# Antibody Fv variants against a bacterial DUF2452 domain-containing protein

The binder covered a helical surface of a bacterial DUF2452 domain-containing protein, where phenylalanine, leucine and isoleucine side chains lay among charged and polar ones. All structures and effects described here came from computational prediction and assessment of the interface, and none was measured.

Target sequence: MSLKIKGILQKINFIETDMDLHKQILVSIPSHEKTEIKAIISRIADKKQQIHELRQKIKQIDEDEYNKIIAIENSVLTFRQIAKDKQFTQVNTLNESGVCFITFIDGTRLDCLVTAKEENGNWTVLTLEGETKEYPGELIK

Starting Fv: VH: QITLKESGPTLVKPTQTLTLTCTVSGFSLDSHLLHWIRQPPGKALEWLGVILNPKVNAYNAAFMSRLTITKDNSKNQVVLTMNNMDPVDTATYYCARQKGISSGMDYWGQGTLVTVSS VL: DIQMTQSPSSLSASVGDRVTITCKASQDIKKYLAWYQQKPGKAPKLLIYDQDTRHTGVPDRFSGSGYGTDFTFTISSLQPEDIATYFCQQLYNPLYTFGQGTKLEIK

Predicted starting complex, target first:
């Protein structure tokens, strides 16, 4: 990853942090503060546009890196939709990015969606790469 | 009545850690952004950072490696910690409240001058 | 970083004069600009935010205008108590940069 793309990602992170601040203020404001609510919503929309434009700059510099970033975001949305459709929320734990994961008894983690607990005691998982794998359930926390 | 007051040491030696406390009253610290801003003698104001809660904060990139802002709602306090102080960090340090995201800093503390010298 | 450049750096005017101070941003900051008054040894006092909105309790002789990169602060009729340094601040993105200030004196 180039230094130029690292700089753009840092700027995106600052804007995302600032947007999260705006969202937290929005949930704390009384509903009768209509002017302030509109101002915050407008600022959040503008920050989303700024992030979009910065991501387009990454695409212009290195389309492969851009595609990796978008794929990770799409994988989170895909896992959330699969979990919702199949009611897997009880067996799937989310990390801070909203990606499902399992933790093995040795403490290592795998980003995946648990899709089944088999009668033989194995767990079937779908990885972010789209692979289906089985693991002995006794190795999973 | 809304008040903010900075407290802490006024003299710090180079390399030492500065700790400043902003004590607030007259508003809910839980629901307001608290900023730290400094002003070197005769120079422009410089934004250092902001906190809403431990998970939602932001820092000036020039200071990120040595700056921490924390909030203790039970004491109505926001704390600035700045490591590895240098004479160029000599400034008046202010805490300030931001009521709404567009409204600027509507209430400021009186400021505290911190001198960094041997 | 967004740079904020004020002009003039200082000015003298008489009581009753119209005073104008400008602030220029190095990039588009939309309307997200505030103006402050700072007297010697005191913290800044918020006057204007959103480029033209007076903060509560600010006299109507203080006004602001502009959009994008060029902003103007005006005192329509200068009063003796208006002796201060005036600063702009952009509130569009971190680092929420301040202008260098304009020192206002009475002749």
């Amino acid at each position: 990853m180039s230094l130029k793309i690292k700089g753009i990602l840092q700027k995106i992170n600052f804007i995302e942090t600032d947007m999260d601040l705006h969202k937290q203020i929005l949930v704390s404001i009384p509903s009768h503060e209509k002017t302030e609510i509109k101002a915050i919503i407008s600022r959040i929309a503008d920050k989303k546009q700024q992030i979009h434009e910065l991501r387009q700059k990454i695409k212009q510099i290195d389309e492969d890196e851009y595609n990796k970033i978008i794929a990770i975001e799409n994988s989170v949305l895909t896992f959330r939709q699969i979990a919702k459709d199949k009611q897997f929320t009880q067996v799937n734990t989310l990390n801070e990015s909203g990606v499902c994961f399992i933790t093995f008894i040795d403490g290592t983690r795998l980003d995946c969606l648990v899709t089944a607990k088999e009668e033989n005691g194995n767990w079937t998982v779908l990885t972010l790469e789209g692979e289906t794998k089985e693991y002995p359930g006794e190795l999973i926390k | 009545q809304i008040t903010l007051k900075e407290s802490g040491p006024t003299l710090v030696k180079p390399t030492q850690t500065l700790t400043l406390t902003c004590t607030v009253s007259g508003f809910s610290l839980d629901s307001h952004l608290l900023h730290w801003i400094r002003q070197p003698p005769g120079k422009a104001l410089e934004w250092l950072g902001v906190i809403l809660n431990p998970k939602v904060n932001a820092y000036n990139a020039a200071f990120m490696s040595r700056l921490t802002i924390t909030k203790d709602n039970s004491k109505n306090q926001v704390v600035l910690t700045m490591n590895n102080m240098d004479p160029v960090d000599t400034a008046t340090y202010y805490c300030a409240r931001q009521k709404g995201i567009s409204s600027g800093m509507d209430y400021w503390g009186q400021g505290t001058l911190v001198t960094v010298s041997s | 970083d967004i740079q904020m450049t004020q002009s003039p750096s200082s000015l003298s005017a008489s009581v009753g004069d119209r005073v104008t101070i400008t602030c220029k941003a190095s990039q588009d900051i939309k309307k997200y600009l505030a103006w402050y008054q700072q007297k010697p040894g005191k913290a800044p006092k918020l006057l204007i935010y959103d480029q033209d909105t007076r903060h509560t309790g600010v006299p109507d002789r203080f006004s602001g205008s502009g959009y994008g990169t060029d902003f103007t602060f005006t005192i329509s009729s200068l009063q003796p108590e208006d002796i201060a340094t005036y600063f702009c601040q952009q509130l569009y993105n971190p680092l929420y940069t301040f202008g260098q200030g304009t020192k206002l004196e009475i002749k």

Heavy-chain residues carry the prefix H:, light-chain residues L:, and target residues none. Numbering is sequential along each chain rather than by an antibody scheme. Each mutant was compared with its parent, the best design at that point, and its swaps were carried forward only where stated.

## CDR-L3 and the neighbouring heavy-chain loops

The first mutant combined H:L52→F in CDR-H2 with L:Y92→S and L:N93→S in CDR-L3, and predicted affinity fell. In the parent, H:L52 lay against L21 and Q24, the L:Y92 side chain hydrogen-bonded to D46 and Q50, and L:N93 bonded to K47 and Q50. The short serines may have missed those partners, but the mutant could not be placed reliably and no swap could be blamed individually.

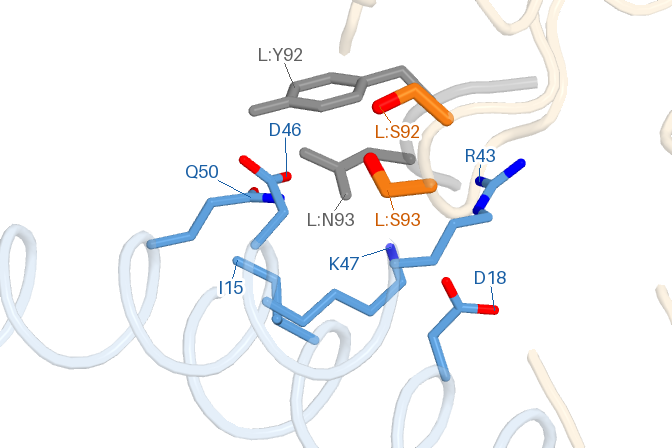
L:Y92→S and L:N93→S laid onto the parent's pose near R43, D46, K47 and Q50, with old side chains gray, new ones orange and target residues blue. Here and below, any dashes link polar atoms that lie close in one sampled model; some don't hold up in repeat predictions, and the text doesn't count them.

With L:Y92→Q alone, the modelled interface deteriorated. Besides hydrogen-bonding, the tyrosine had rested against D46 and Q50 while its backbone bonded to R43 and K47. Glutamine is polar but more flexible, and perhaps supported that arrangement less well in this parent; its own placement was uncertain.

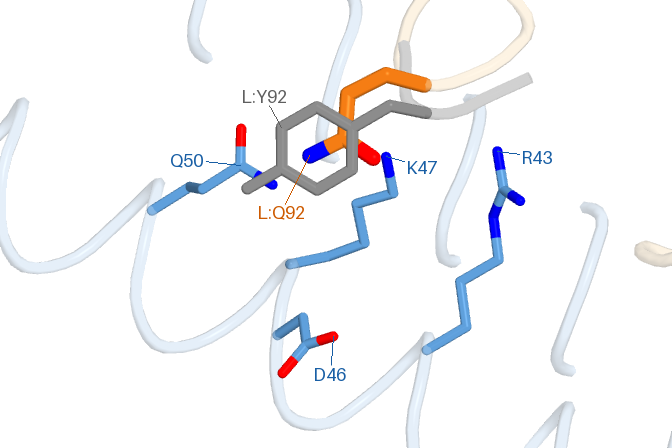
L:Y92→Q beside R43, D46, K47 and Q50.

Pairing H:A58→H in CDR-H2 with L:Y96→K in CDR-L3 lowered predicted affinity. H:A58 had only grazed T17, whereas L:Y96 had hydrogen-bonded to D18. Lysine could in principle pair with that aspartate, but no dependable binding geometry emerged, and the effects of the swaps could not be separated.

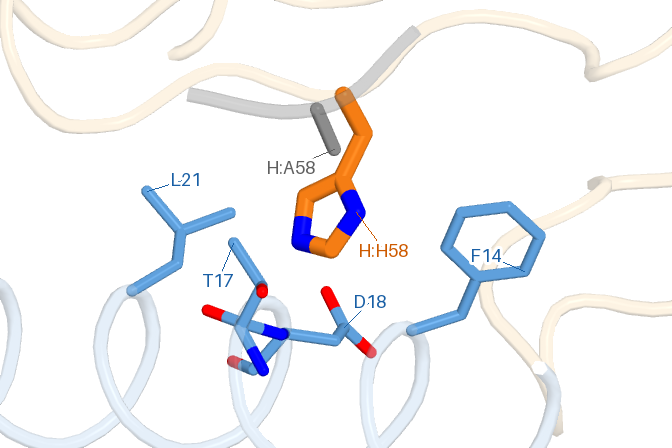
H:A58→H near F14, T17, D18 and L21.

H:S31→D in CDR-H1, together with L:Y92→T, also reduced predicted affinity. H:S31 had no lasting contact to lose, so removing the tyrosine from D46 and Q50 seemed the likelier cause. Without a reliable model of the complex, a cost from the added negative charge remained possible.

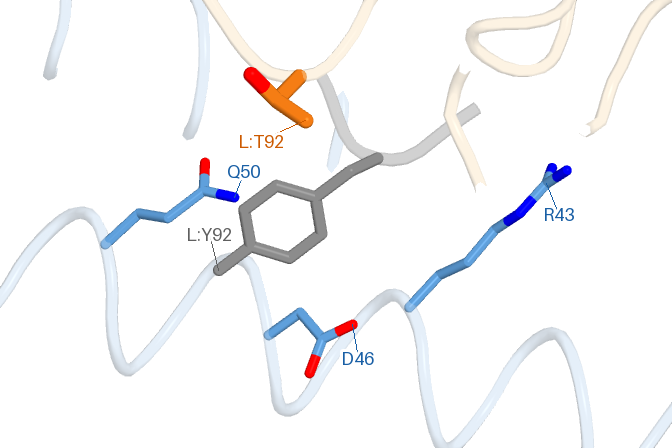
L:Y92→T with R43, D46 and Q50.

The single swap L:Y96→L made the modelled interface deteriorate. Leucine lacks the hydroxyl that had bonded to D18, a plausible explanation, although the mutant's position on the target was unresolved.

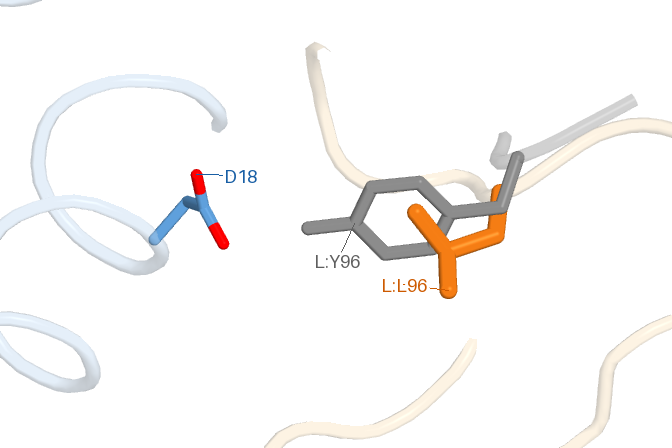
L:Y96→L next to D18.

When L:Y96→R was tried, predicted affinity fell again. Arginine can donate hydrogen bonds and complement the charge of D18, yet it gave no trustworthy pose. Taken with the leucine and lysine mutants, this suggested that tyrosine's shape and hydroxyl position suited the site better than greasiness or positive charge alone.

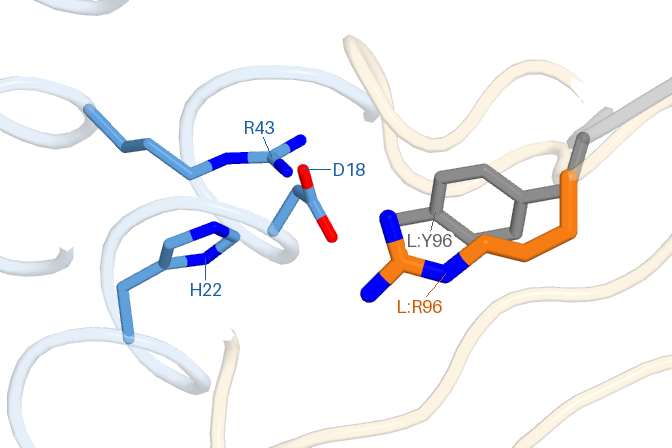
L:Y96→R laid onto the parent's pose near D18, H22 and R43.

With L:P94→L, in the same loop, predicted affinity rose. Proline had rested against D18; leucine lay against both T17 and D18 and added a backbone hydrogen bond to D18. Proline has no backbone NH, so replacing it probably freed a donor for the aspartate while extending the packing surface. This mutant became the parent.

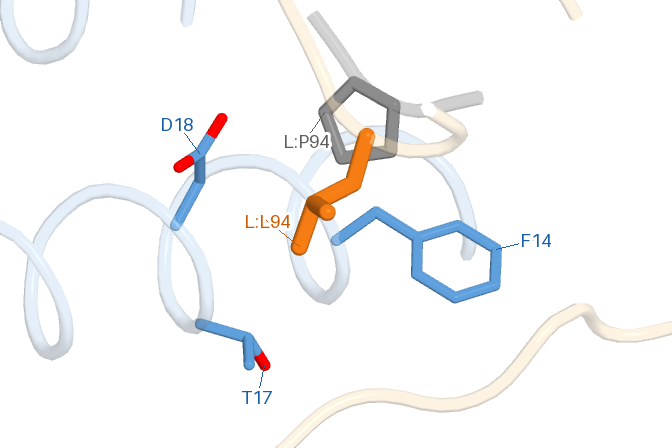
L:P94→L beside F14, T17 and D18.

## CDR-L1, CDR-H1 and CDR-H3

L:K30→Y in CDR-L1 left predicted affinity essentially unchanged. Lysine had only brushed D46, whereas tyrosine packed against it, and nearby L:Y32 gained packing and a hydrogen bond there. However, L:Y92 lost its bond to D46, H:V56 left L21, and H:L52 exchanged Q24 for I25. Gains and losses appeared to cancel, and the parent was retained.

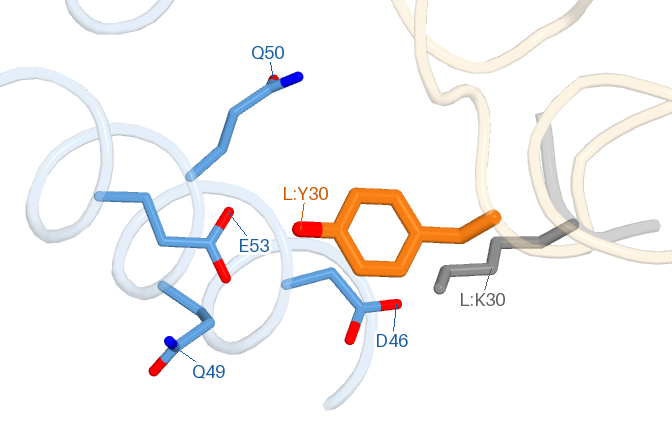
L:K30→Y near D46, Q49, Q50 and E53.

The next mutant carried H:L33→I in CDR-H1, H:I101→Y in CDR-H3 and L:Y32→R in CDR-L1, and predicted affinity fell sharply. H:L33 had covered L21 and I25, and L:Y32 had leaned on R43. H:I101 had nestled among H22, I25, I40 and R43, with its backbone bonded to E36 and R43. Tyrosine may have crowded that site, and the new arginine may have repelled R43, but no credible complex was available to check either idea.

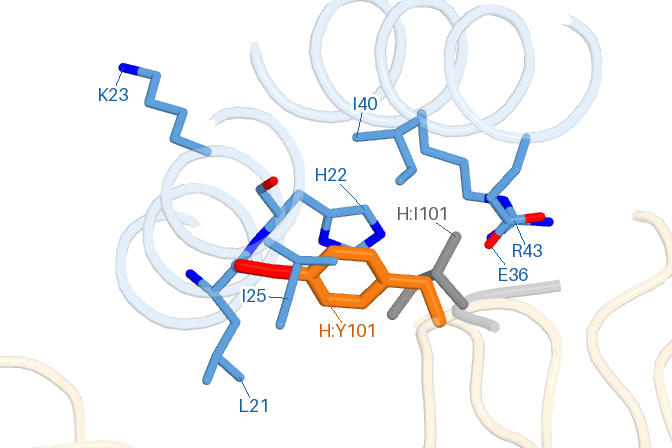
H:I101→Y among H22, I25, E36, I40 and R43.

After H:L33→W and L:Y96→H, predicted affinity stayed about level. Tryptophan touched I25 but not L21, and histidine made no persistent contact where tyrosine had engaged D18. The binder shifted, bringing H:V56 onto I25, L:K30 onto D46 and the L:D28 backbone into a bond with Q50. Meanwhile H:L52 left Q24, H:V56 left L21 and L:Y92 lost its bond to D46. The rearrangement apparently compensated for the missing tyrosine, but neither swap was kept.

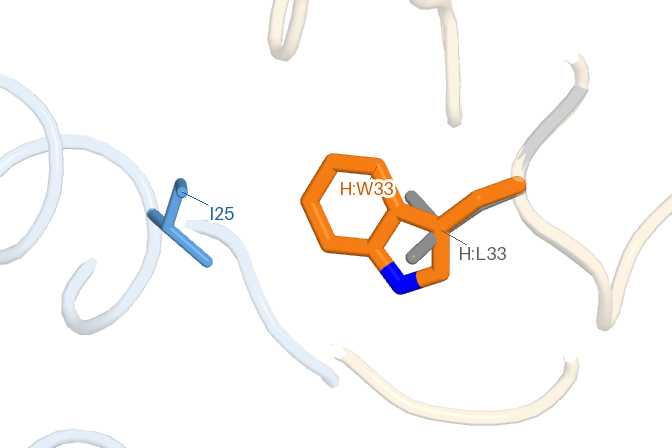
H:L33→W beside I25, with the parent laid onto the new pose.

## The surface from F14 to Q50

The modelled interface improved with L:N93→S alone. Asparagine's hydrogen bonds to K47 and Q50 disappeared, and serine lay against F14 in a shifted pose. L:D1 also reached F14, L:L94 reached L21, and H:V56 moved from L21 to I25, while H:L33 lost I25 and H:L52 lost Q24. The smaller residue seemingly let CDR-L3 settle toward the hydrophobic patch, outweighing the lost polar contacts. The swap was carried forward.

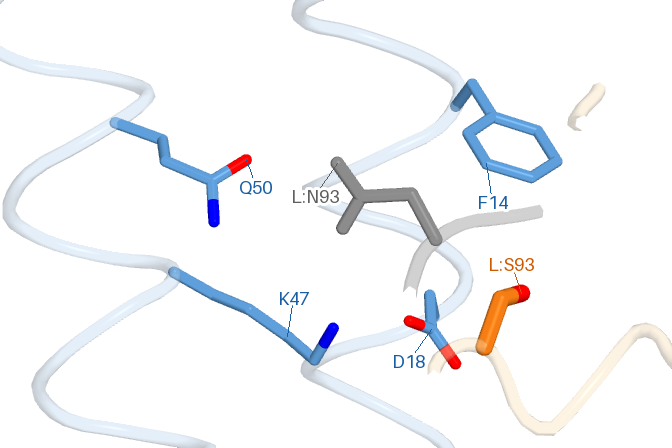
L:N93→S with F14, D18, K47 and Q50.

Introducing H:I101→D and L:Y92→D together caused a steep fall in predicted affinity. The isoleucine had packed against I25, I40 and R43, and the tyrosine side chain had bonded to D46 and Q50. The mutant could not be positioned with confidence. Although R43 offered a positive charge, the aspartates probably met unfavorable surroundings: hydrophobic residues and E36 at one site, D46 at the other.

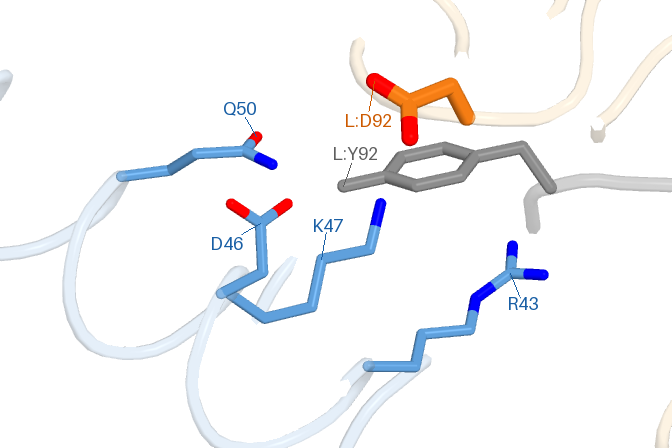
L:Y92→D from the double mutant, near R43, D46, K47 and Q50.

On its own, L:Y92→D lowered predicted affinity, though less severely. Aspartate made only a backbone bond to K47, replacing tyrosine's bonds to R43, D46 and Q50. Packing appeared between H:L33 and I25, H:I101 and H22, and L:K30 and D46, but L:D1 and L:S93 left F14, and L:L94 lost its backbone bond to D18. Repulsion from D46 may have disturbed the loop. The milder result implied that H:I101→D had added to the preceding loss.

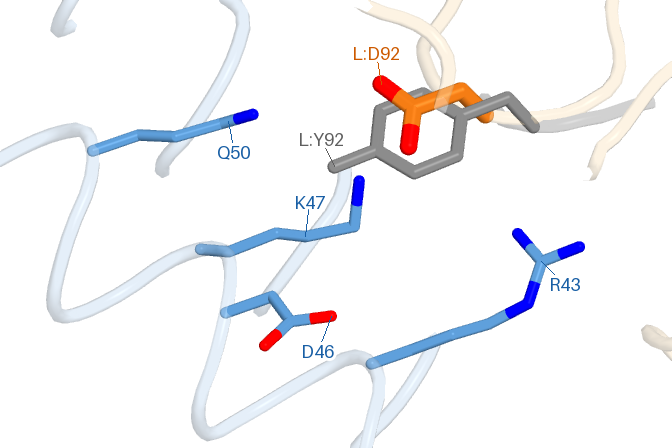
L:Y92→D alone, near R43, D46, K47 and Q50.

Predicted affinity rose for the combination of H:L33→F, L:K30→Y and L:L95→F. H:F33 reached I25, where leucine no longer held a contact, and L:Y30 packed against D46, which lysine had only skimmed. In CDR-L3, L:F95 kept leucine's contacts with F14 and L21 and extended to T17 and D18. New backbone bonds joined H:I101 to R43 and L:D28 to Q50, while L:Y92 gained packing on K47 and lost its bond to D46. The broader aromatic side chains plausibly covered the helices more fully, although none could be credited alone, and L:K30→Y had been neutral in an earlier parent. All three were adopted.

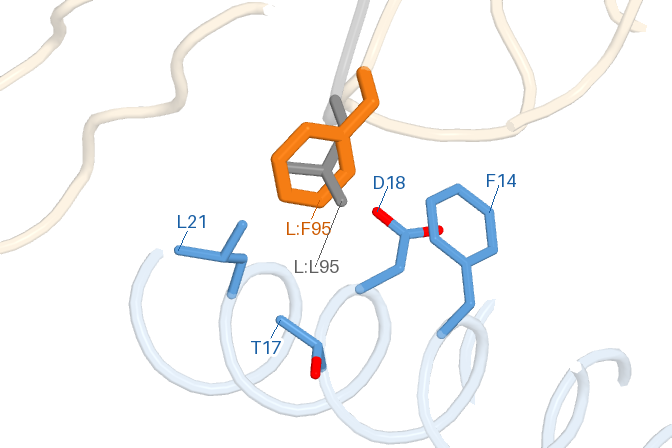
L:L95→F against F14, T17, D18 and L21.

H:L52→F and L:Y92→S were then made together, and the modelled interface improved. H:L52 had no stable contact by this stage, and phenylalanine merely brushed S28. L:S92 kept the backbone bonds to R43 and K47 but gave up tyrosine's packing on D46, K47 and Q50 and its bond to Q50. Elsewhere, H:I101 gained packing on E36 and L:I2 on F14. These contacts did not clearly explain the gain, though L:Y30, now covering D46, may have made L:Y92 dispensable. Both swaps entered the parent.

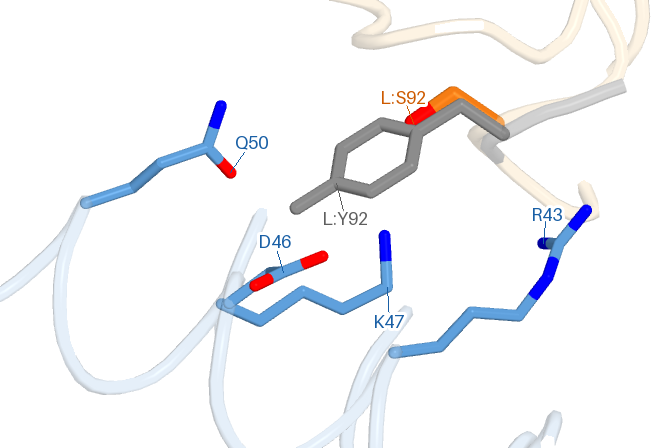
L:Y92→S beside R43, D46, K47 and Q50.

With H:I101→Q, L:Y30→R and L:Y32→N, the modelled interface deteriorated markedly. H:I101 had lain against E36, I40 and R43, L:Y30 against D46 and Q50, and L:Y32 against R43; L:Y30 had also bonded to the D46 backbone. The more polar replacements probably stripped away much of this packing, but no reliable pose was obtained and their separate effects were unknown.

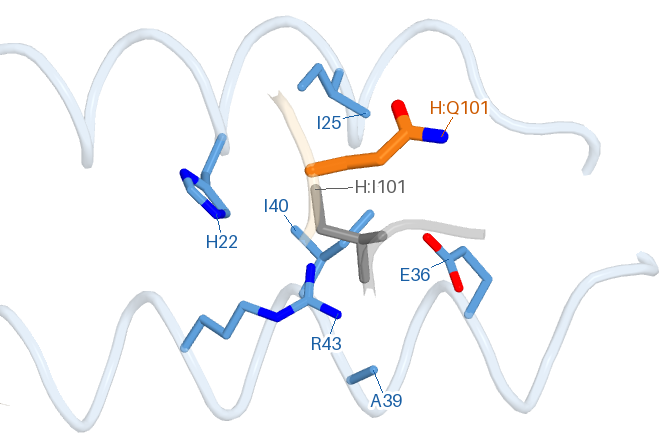
H:I101→Q among H22, I25, E36, A39, I40 and R43.

## The whole interface

The best design carried H:L33→F, H:L52→F, L:K30→Y, L:Y92→S, L:N93→S, L:P94→L and L:L95→F. Its predicted affinity was far above that of the starting Fv, and its interface was modelled with moderate confidence. It included every swap of the first mutant, a combination that had lowered predicted affinity in the starting background.

Final Fv: VH: QITLKESGPTLVKPTQTLTLTCTVSGFSLDSHFLHWIRQPPGKALEWLGVIFNPKVNAYNAAFMSRLTITKDNSKNQVVLTMNNMDPVDTATYYCARQKGISSGMDYWGQGTLVTVSS VL: DIQMTQSPSSLSASVGDRVTITCKASQDIYKYLAWYQQKPGKAPKLLIYDQDTRHTGVPDRFSGSGYGTDFTFTISSLQPEDIATYFCQQLSSLFYTFGQGTKLEIK

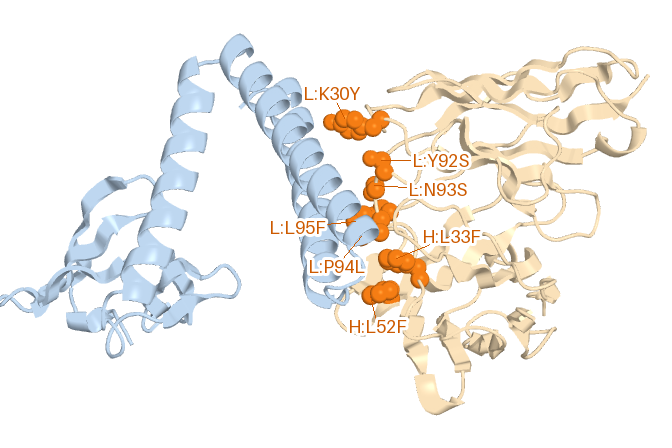
The final complex, with the target pale blue, the binder pale orange and side chains that differ from the start as orange spheres.

The predictions favored hydrophobic coverage of the target from F14 to I25: leucine at L:94, with its backbone free to bond to D18, beside a small serine at L:93. Aromatics at L:95, H:33 and L:30 were favored as a group, the last covering D46 and Q50. Around R43, the preferred designs kept isoleucine at H:101 and tyrosine at L:32, with backbone hydrogen bonds from H:101, L:91 and L:92.

The predictions disfavored aspartate at L:92, leucine or a positive charge in place of L:Y96, and every combination that replaced H:I101. Serine at L:92 was favored only alongside H:F52 and after the surrounding loops had changed, so a swap rejected in one parent could merit another test in a later one.